# Antibody Fv swaps at the interface with the Marinobacter SOS cell division inhibitor

Target, the SOS cell division inhibitor from Marinobacter: MANPENLLSDLDQLQDELALALDNQDWERLGQLNARVRPTVEPLMAELEQGRLDATLVRERLEALNRFVAEADAAAVKARDEAKASLKGVSQNRNAAKTYQNVSSNRQR

Starting Fv, numbered sequentially along each chain: VH: EVQLVESGGGLVQPGGSLRLSCSASGFTFQFHHMHWVRQVPGKGLVWISFTWLSGGTTAYADSVRGRFIISRDNAKNTLYLEMNNLRGEDTAVYYCARDLLGRHDWGQGTLVTVSS VL: DIQLTQSPDSLAVSLGERATINCKSSQSLYSSGYRRNRLNWYQQRPGQPPRLLIHWASNRASGVPDRFSGSGFGTDFTLTITSLQAEDVAIYYCQQSLSMPRTFGQGTKLEIK

Here is the predicted structure of the unmutated complex.
């Protein structure tokens, strides 16, 4: 099975990539990264269930993802309001926010 | 662009205290891990502390554990290092660093001199 | 903590020639999840902060000349500078990014012969 320390490192890398994409207002990249959240978190939750990970470490990271969702949504709304052209239908921010919220809710068993 | 500006260095007597600040701009501060790294003049880089996004999780090198306190204020985009019970071996340039994908972006450093 | 040991401690090389700096890690830096060796190289010129040269063992950072290259796997890594220029006089550090805390090699001073 995967080394728990490597799983935490993978999640931390994903958080860094999300933060960089937000800083660059790279909405397409955010959508791509959002698809990796569940595959990255699920193995951590499995290790947590088996008692091989400290719950506090996982909680801190999931809380950071929740804060990220809120900031990303606010930034997307602000960017849309500042743009002069109409925004297209499906926004990456609605998809990203919903996915992050689902991951957060699932960790509350 | 990413900018990190350290301040608060200076001359202090052994046993004294200093508080370093690092002002950050050009990135979303609250979503990045931050480090302090020091360099004794003429010597190598030595990691001394880090703090995660919320400031709730921190770690320290053994040489400073119990004497130094890292903290951050995400509302002010500022990283801090409270240094207590300073010793001669703490004389160094102190760098603030942003961790991005394991890579560091560095400030210009601030010199702390601990001398009688 | 992961310890990094560089060799040599100092090196003198003629302009236009090749310089080679080694970094050895106390444990493997390879991440199978990333498929990366999590090792970085920094250059520090006198009076300046460190500058990133190479990340993930072999990836040149933006703005770094082609004459800088990195290689290695697991525990053994190499920074190579070809066609040495006067501006390459600096101290070079390896740094691991596999785990916290981040750790650095002791540095290698490069001089012009």
């Amino acid at each position: 099975m995967a080394n728990p320390e490597n799983l935490l490192s993978d999640l931390d890398q994903l958080q860094d990539e999300l933060a960089l994409a937000l800083d660059n207002q790279d909405w397409e990249r955010l959508g791509q990264l959002n698809a990796r959240v569940r595959p990255t978190v699920e193995p951590l939750m499995a290790e947590l269930e088996q008692g091989r990970l400290d719950a506090t470490l996982v909680r801190e990271r999931l809380e950071a993802l929740n804060r990220f969702v809120a900031e990303a949504d606010a930034a997307a709304v602000k960017a849309r309001d500042e743009a002069k052209a109409s925004l297209k239908g499906v926004s990456q921010n609605r998809n990203a926010a919903k996915t992050y919220q689902n991951v957060s809710s699932n960790r509350q068993r | 662009e990413v900018q990190l500006v350290e301040s608060g260095g200076g001359l202090v007597q052994p046993g004294g205290s200093l508080r370093l600040s690092c002002s950050a701009s050009g990135f979303t501060f609250q979503f990045h891990h931050m480090h302090w790294v020091r360099q004794v003049p003429g010597k190598g880089l030595v990691w001394i502390s880090f703090t995660w996004l919320s400031g709730g999780t921190t770690a320290y090198a053994d040489s400073v554990r119990g004497r130094f306190i890292i903290s951050r204020d995400n509302a002010k985009n500022t990283l801090y290092l409270e240094m207590n019970n300073l010793r001669g071996e703490d004389t160094a340039v102190y760098y603030c660093a942003r961790d991005l994908l394991g890579r560091h972006d560095w400030g210009q450093g601030t010199l702390v001199t601990v001398s009688s | 903590d992961i310890q990094l040991t560089q060799s040599p401690d100092s090196l003198a090389v003629s302009l236009g020639e090749r310089a080679t700096i080694n970094c050895k890690s106390s444990q493997s830096l390879y991440s199978s999840g990333y498929r990366r060796n999590r090792l970085n190289w920094y250059q520090q010129r006198p009076g300046q902060p460190p500058r990133l040269l190479i990340h993930w063992a072999s990836n040149r950072a933006s703005g770094v000349p082609d004459r800088f290259s990195g290689s290695g796997f697991g525990t053994d890594f190499t920074l190579t500078i070809t066609s040495l220029q006067a501006e390459d006089v600096a101290i070079y550090y390896c740094q691991q990014s596999l785990s916290m805390p981040r750790t650095f090699g002791q540095g290698t001073k490069l001089e012009i012969k």

All structures and outcomes described here are model predictions, and none has been checked by experiment.

## CDR-L1 and the heavy-chain loops

Step 1 was light-chain Y34Q, at a CDR-L1 tyrosine that lay against target D10 and Q13. The modelled interface improved, and this variant became the template. The glutamine still packed against target Q13 and added hydrogen bonds to it and to the backbone of target S9. A flexible amide probably suited this polar patch better than a ring.

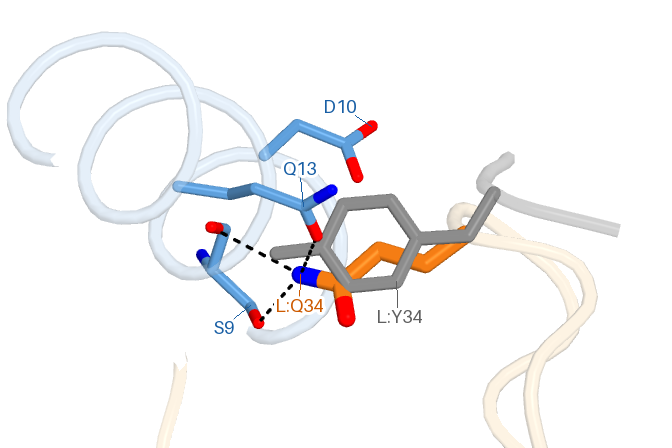
Light-chain Y34Q beside target S9, D10 and Q13, with the old side chain gray, the new one orange and target residues blue. Dashes in these pictures mark polar contacts in a single prediction; the description keeps to bonds found in a majority of the models.

Step 2, light-chain G33D, replaced a glycine that grazed target N6 and D10. Predicted binding was essentially unchanged, so the template stayed. The aspartate sat near the like charge of target D10, apparently at little cost.

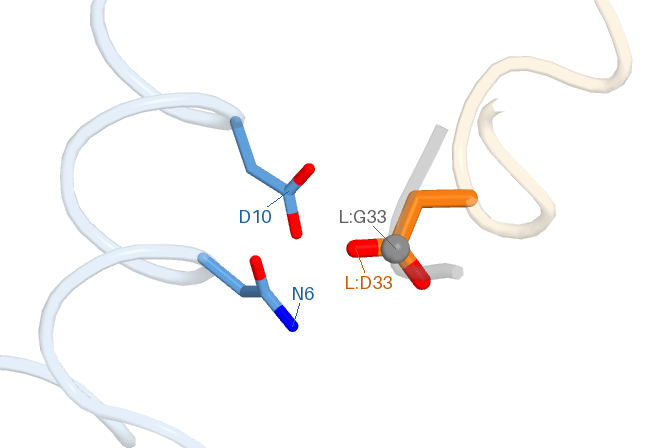
Light-chain G33D with target N6 and D10.

Step 3 combined heavy-chain T28W/S54G/L100F. T28 had hydrogen-bonded to target D23, S54 had brushed target R67, and L100 had packed against target D16 and L20. The variant performed about like the template in silico and was not kept. The tryptophan retained a backbone hydrogen bond and spread over target L22, D23, E71 and A75. However, the other two new residues made no steady contact, and heavy-chain L101 lost its backbone bond to target D16. Gains and losses may have cancelled.

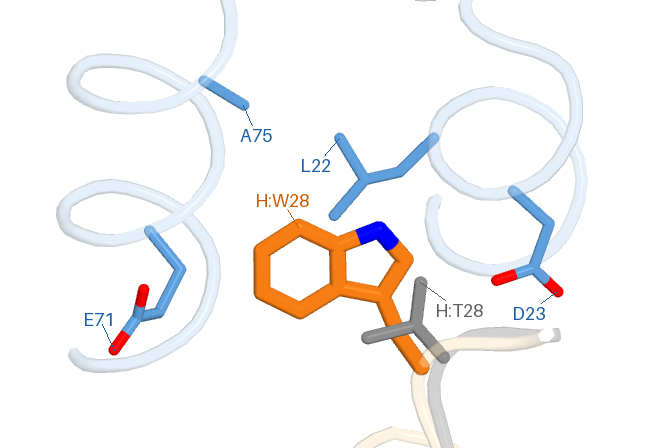
Heavy-chain T28W with target L22, D23, E71 and A75.

Step 4 paired heavy-chain R98E, at an arginine just reaching target D23, with light-chain Q34K, at the glutamine bonded to target S9 and Q13. The variant underperformed severely in silico. It could not be placed on the target with confidence, leaving no contacts to interpret. Repulsion between the new glutamate and target D23 was plausible, as was loss of the glutamine's bonds.

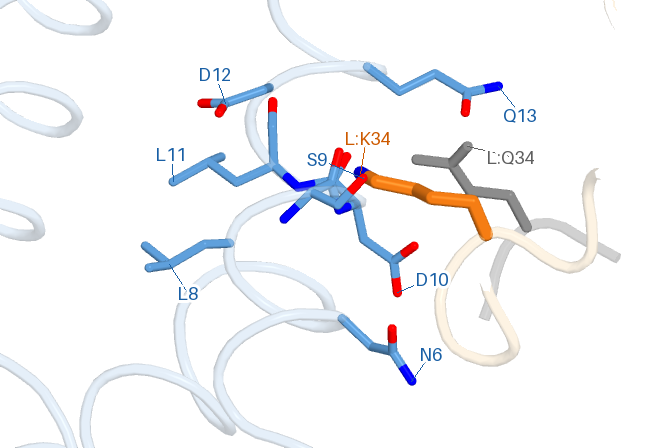
Light-chain Q34K, with the variant laid onto the earlier design's pose, beside target N6 and L8 through Q13.

## CDR-H1 and its neighbours

Step 5 introduced heavy-chain F31Y/S54R. F31 had nestled among target L22, R67, F68 and E71, while S54 had only skimmed target R67. Predicted binding was sharply reduced. The tyrosine hydrogen-bonded to target E71, and the arginine formed a salt bridge with it but also approached the positive target R67. Heavy-chain H32 lost its hydrogen bond to target D23. That loss, charge repulsion or a hydroxyl in a largely nonpolar site could have outweighed the new bonds.

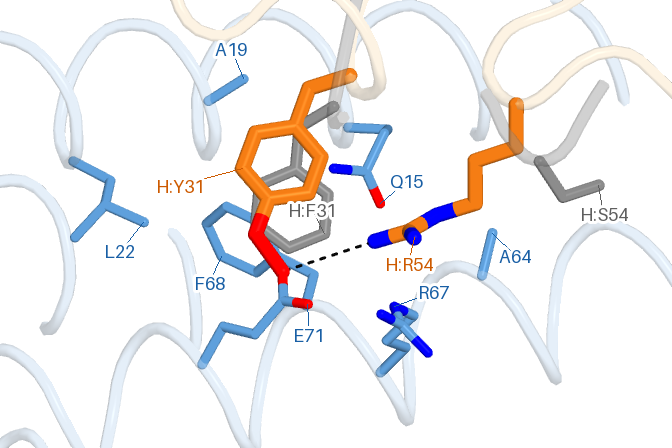
Heavy-chain F31Y/S54R with target residues including L22, R67, F68 and E71.

In step 6, heavy-chain T28N/L100V changed the threonine bonded to target D23 and the leucine resting on target D16 and L20. This pair outperformed the template in silico and replaced it. The asparagine preserved both hydrogen bonds to target D23, and the shorter valine touched only target L20. These contacts did not explain the gain, although heavy-chain R98 now formed a salt bridge with target D23.

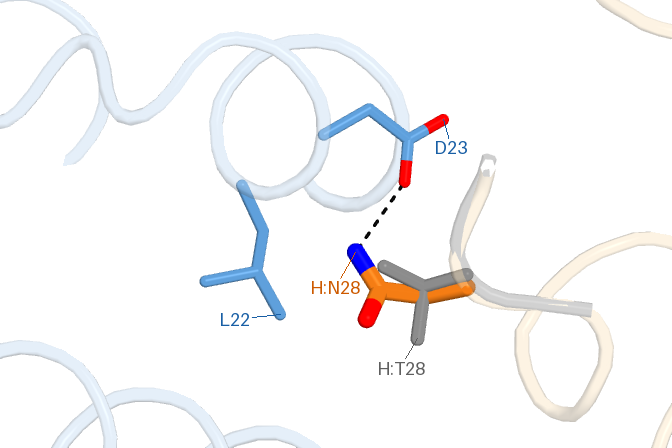
Heavy-chain T28N with target L22 and D23.

## CDR-H3 and the adjoining light chain

Step 7 joined heavy-chain R98Y/L101Q with light-chain R38Q. R98 had supplied that salt bridge, and L101 had packed on target Q13, D16 and E17, with a backbone bond to D16. Light-chain R38 had made only marginal contact with target Q13. The modelled interface deteriorated. Heavy-chain Q101 merely grazed target E17 and L20, the other new residues held no steady contact, and light-chain Q34 lost its hydrogen bonds. Removing two positive charges opposite an acidic helix probably added to the cost of the lost packing.

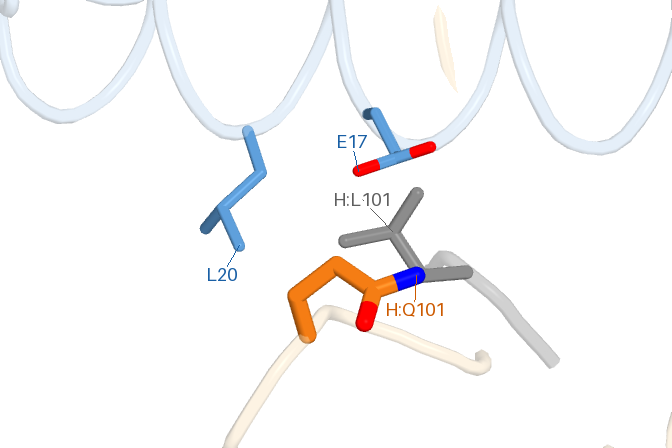
Heavy-chain L101Q near target E17 and L20, with the old binder laid onto the new pose.

Step 8 made heavy-chain R98Y/L101D, at the same two contact residues, plus light-chain W56N, at a tryptophan that brushed target Q13. Predicted binding was greatly reduced. The aspartate hydrogen-bonded to target Q13 but lay near the negative target E17, and neither other new residue engaged the target steadily. The salt bridge and the light-chain Q34 bonds again disappeared, and charge repulsion may have compounded their loss.

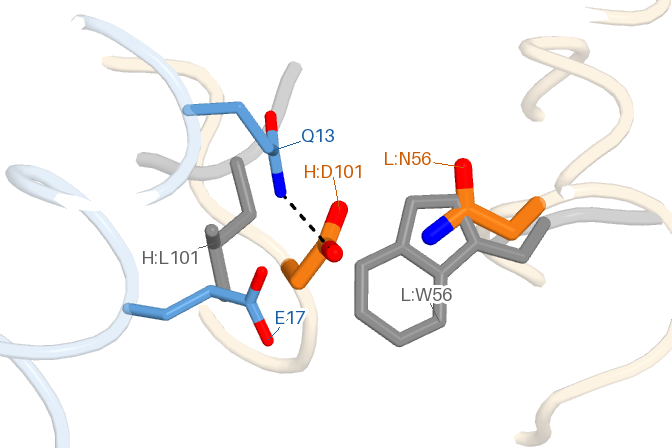
Heavy-chain L101D and light-chain W56N near target Q13 and E17, with the old binder laid onto the new pose.

## CDR-H2

Step 9, heavy-chain S54T, altered a serine with no steady target contact in this template. The modelled interface neither improved nor deteriorated appreciably, and the serine was retained. The threonine hydrogen-bonded to target E60, but such a bond may add little when it merely replaces bonds to water.

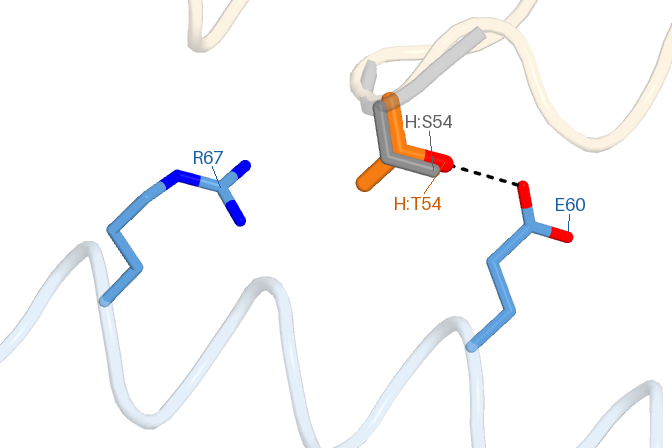
Heavy-chain S54T with target E60 and R67.

Step 10 was heavy-chain T57S, at a threonine hydrogen-bonded to target E60. Predicted binding was about the same, and the template stood. The serine kept the bond, suggesting that the methyl group was dispensable.

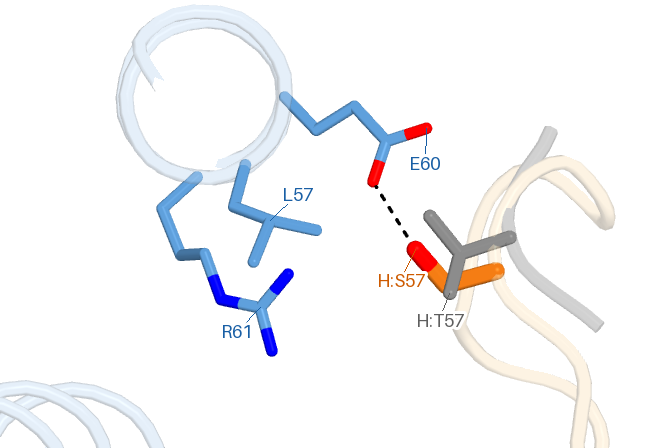
Heavy-chain T57S with target L57, E60 and R61.

## The regions around target D23 and F68

Step 11 combined heavy-chain R98S, at the salt bridge to target D23, with light-chain G33E, at the glycine skimming target D10. The modelled interface deteriorated markedly. The serine made no steady contact, while the glutamate packed on target N6 near the like charge of target E5. Heavy-chain R103 took over the salt bridge, but packing on target A19 and L20 was lost. Since aspartate had been tolerated at light-chain 33, R98S was the likelier cause, though this was not isolated.

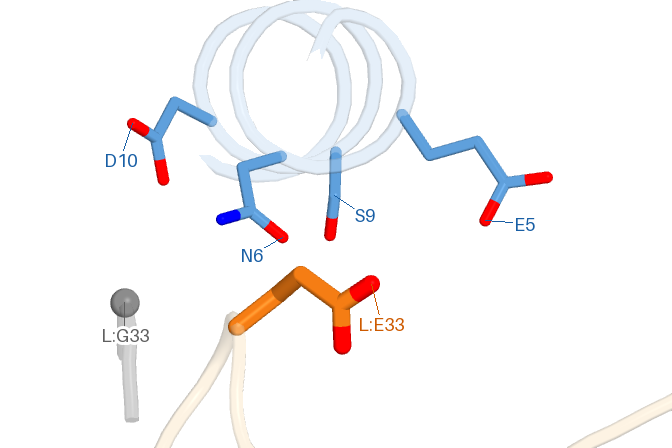
Light-chain G33E with target E5, N6, S9 and D10.

Step 12 tested heavy-chain F31H alone, at the ring seated among target L22, R67, F68 and E71. It underperformed by a wide margin in silico. The histidine touched target A19 and F68 and hydrogen-bonded to target E71, but no longer packed on L22 or R67. A smaller, polar ring probably filled this hydrophobic site poorly.

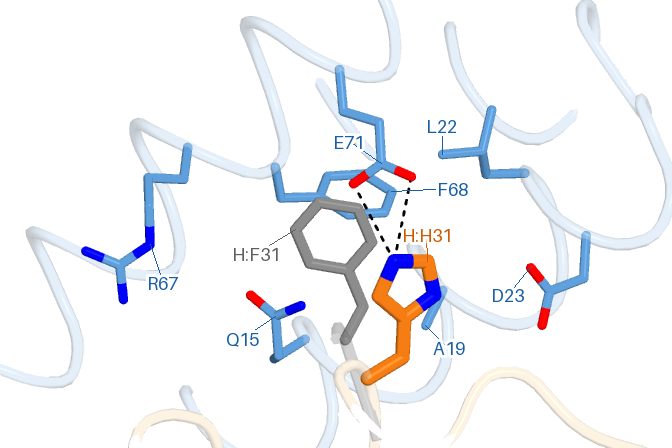
Heavy-chain F31H with target residues including A19, L22, R67, F68 and E71.

Step 13 comprised heavy-chain F27L/R98Y/R103S. Beside the R98 salt bridge, F27 had lightly touched target D23, and R103 target L20. Predicted binding was strongly reduced. The leucine remained marginal, the tyrosine and serine had no steady contacts, and heavy-chain L101 lost its hold on target D16. Removing both arginines likely weakened attraction to the acidic surface and may have shifted the loop.

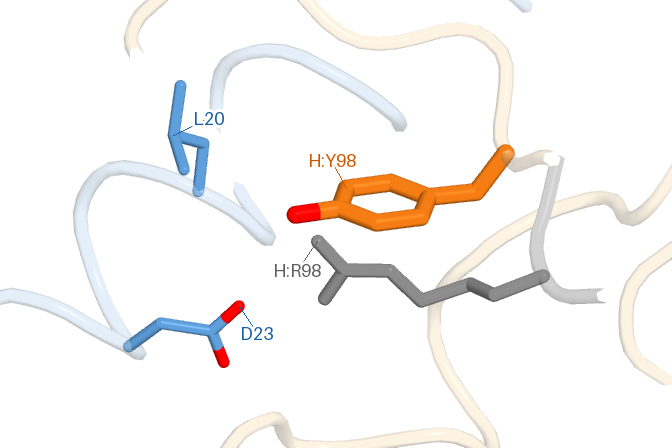
Heavy-chain R98Y with target L20 and D23.

Step 14 brought together heavy-chain F31M/G56A and light-chain G33Y. F31 had occupied its site by target L22 and F68, and the glycines had grazed target E60 and D10, respectively. The variant underperformed heavily in silico. The methionine packed on target A19, R67 and F68 but missed L22 and E71. The alanine stayed peripheral, and the tyrosine lay against target D10. Loss of the phenyl ring was a plausible cause, consistent with step 12.

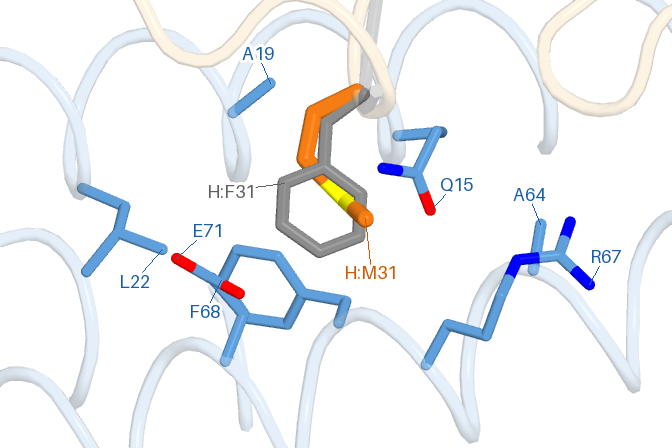
Heavy-chain F31M with target residues including A19, L22, R67, F68 and E71.

## The regions around target D16 and E60

Step 15 made heavy-chain H33N/W52Y/V100L. H33 had brushed target D16, W52 had covered target E60, R61 and A64, and V100 had touched target L20. Predicted binding was improved, and the variant became the template. The tyrosine kept the tryptophan's packing partners, the restored leucine reached both target D16 and L20, and the asparagine made no steady contact. Heavy-chain L53 gained packing on target A64, and heavy-chain S54 bonded to target E60. The smaller ring may have let CDR-H2 settle closer, but no single swap could be credited.

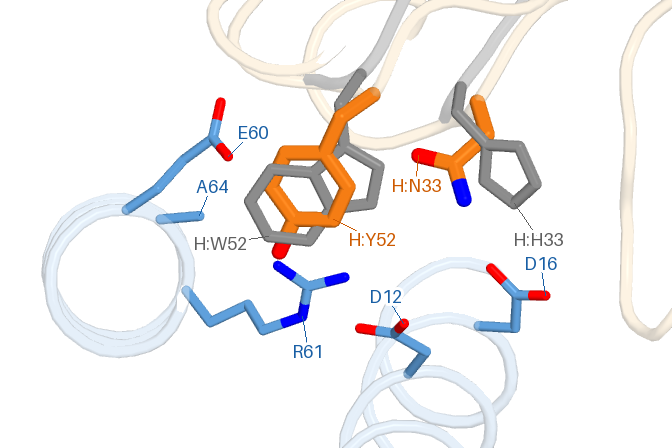
Heavy-chain W52Y/H33N with target D12, D16, E60, R61 and A64.

Step 16 introduced heavy-chain F31Y/D99Q/L101E. F31 had packed around target L22 and F68, D99 had sat near the like charge of target D16, and L101 had lain across target Q13, D16 and E17. The modelled interface deteriorated drastically. The Fv adopted a different pose, with the tyrosine just reaching target K78 and the other two new residues lacking steady contacts. Disturbing two hydrophobic anchors probably overwhelmed any relief of repulsion at heavy-chain 99.

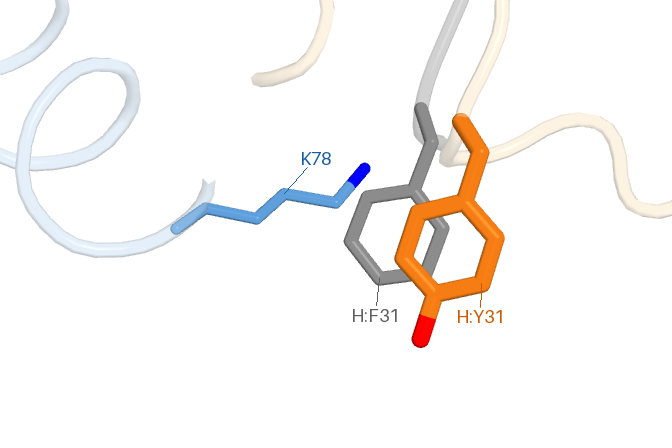
Heavy-chain F31Y near target K78, with the old binder laid onto the new pose.

Step 17, heavy-chain Y52S, replaced the ring lying over target E60, R61 and A64. Predicted binding was much reduced. The serine hydrogen-bonded to target E60 but lost the packing, suggesting that this site needed the broad surface that both tryptophan and tyrosine provided.

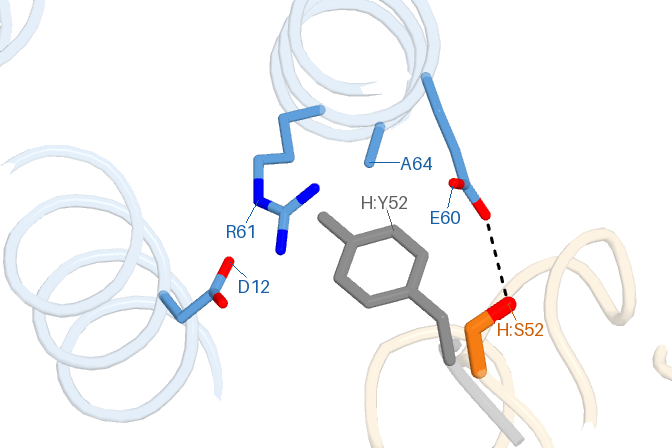
Heavy-chain Y52S with target D12, E60, R61 and A64.

## The complex as a whole

The best design came from step 15 and far outperformed the starting Fv in silico, with a confidently modelled interface. It carried heavy-chain T28N/H33N/W52Y and light-chain Y34Q, with heavy-chain 100 back at its original leucine.

Final Fv: VH: EVQLVESGGGLVQPGGSLRLSCSASGFNFQFHNMHWVRQVPGKGLVWISFTYLSGGTTAYADSVRGRFIISRDNAKNTLYLEMNNLRGEDTAVYYCARDLLGRHDWGQGTLVTVSS VL: DIQLTQSPDSLAVSLGERATINCKSSQSLYSSGQRRNRLNWYQQRPGQPPRLLIHWASNRASGVPDRFSGSGFGTDFTLTITSLQAEDVAIYYCQQSLSMPRTFGQGTKLEIK

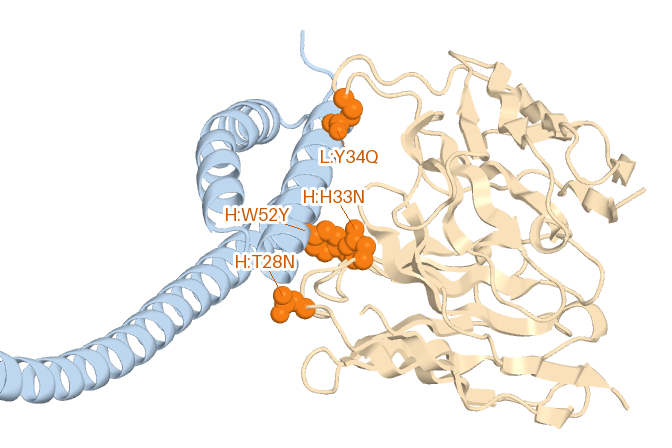
The whole final complex, with the target pale blue, the binder pale orange and side chains that differ from the start as orange spheres.

The predictions favored hydrophobic anchors on the target's helices, bordered by polar contacts. The clearest preferences were phenylalanine at heavy-chain 31, against target L22 and F68, and an aromatic ring at heavy-chain 52, over target E60, R61 and A64. Heavy-chain L101 along target Q13, D16 and E17, and heavy-chain R98 opposite target D23, also appeared important, although neither was swapped alone. Aliphatic side chains at heavy-chain 100 maintained contact with target L20.

Among the polar contacts, the predictions favored glutamine at light-chain 34 beside target Q13. The best design also held target D23 with hydrogen bonds from heavy-chain N28 and H32, and target E60 with small hydroxyl residues at heavy-chain 54 and 57, where serine and threonine performed alike. The predictions argued against trading anchor packing for a single hydrogen bond, removing the arginine facing target D23, or placing acidic side chains at heavy-chain 98 or 101 against this already acidic surface.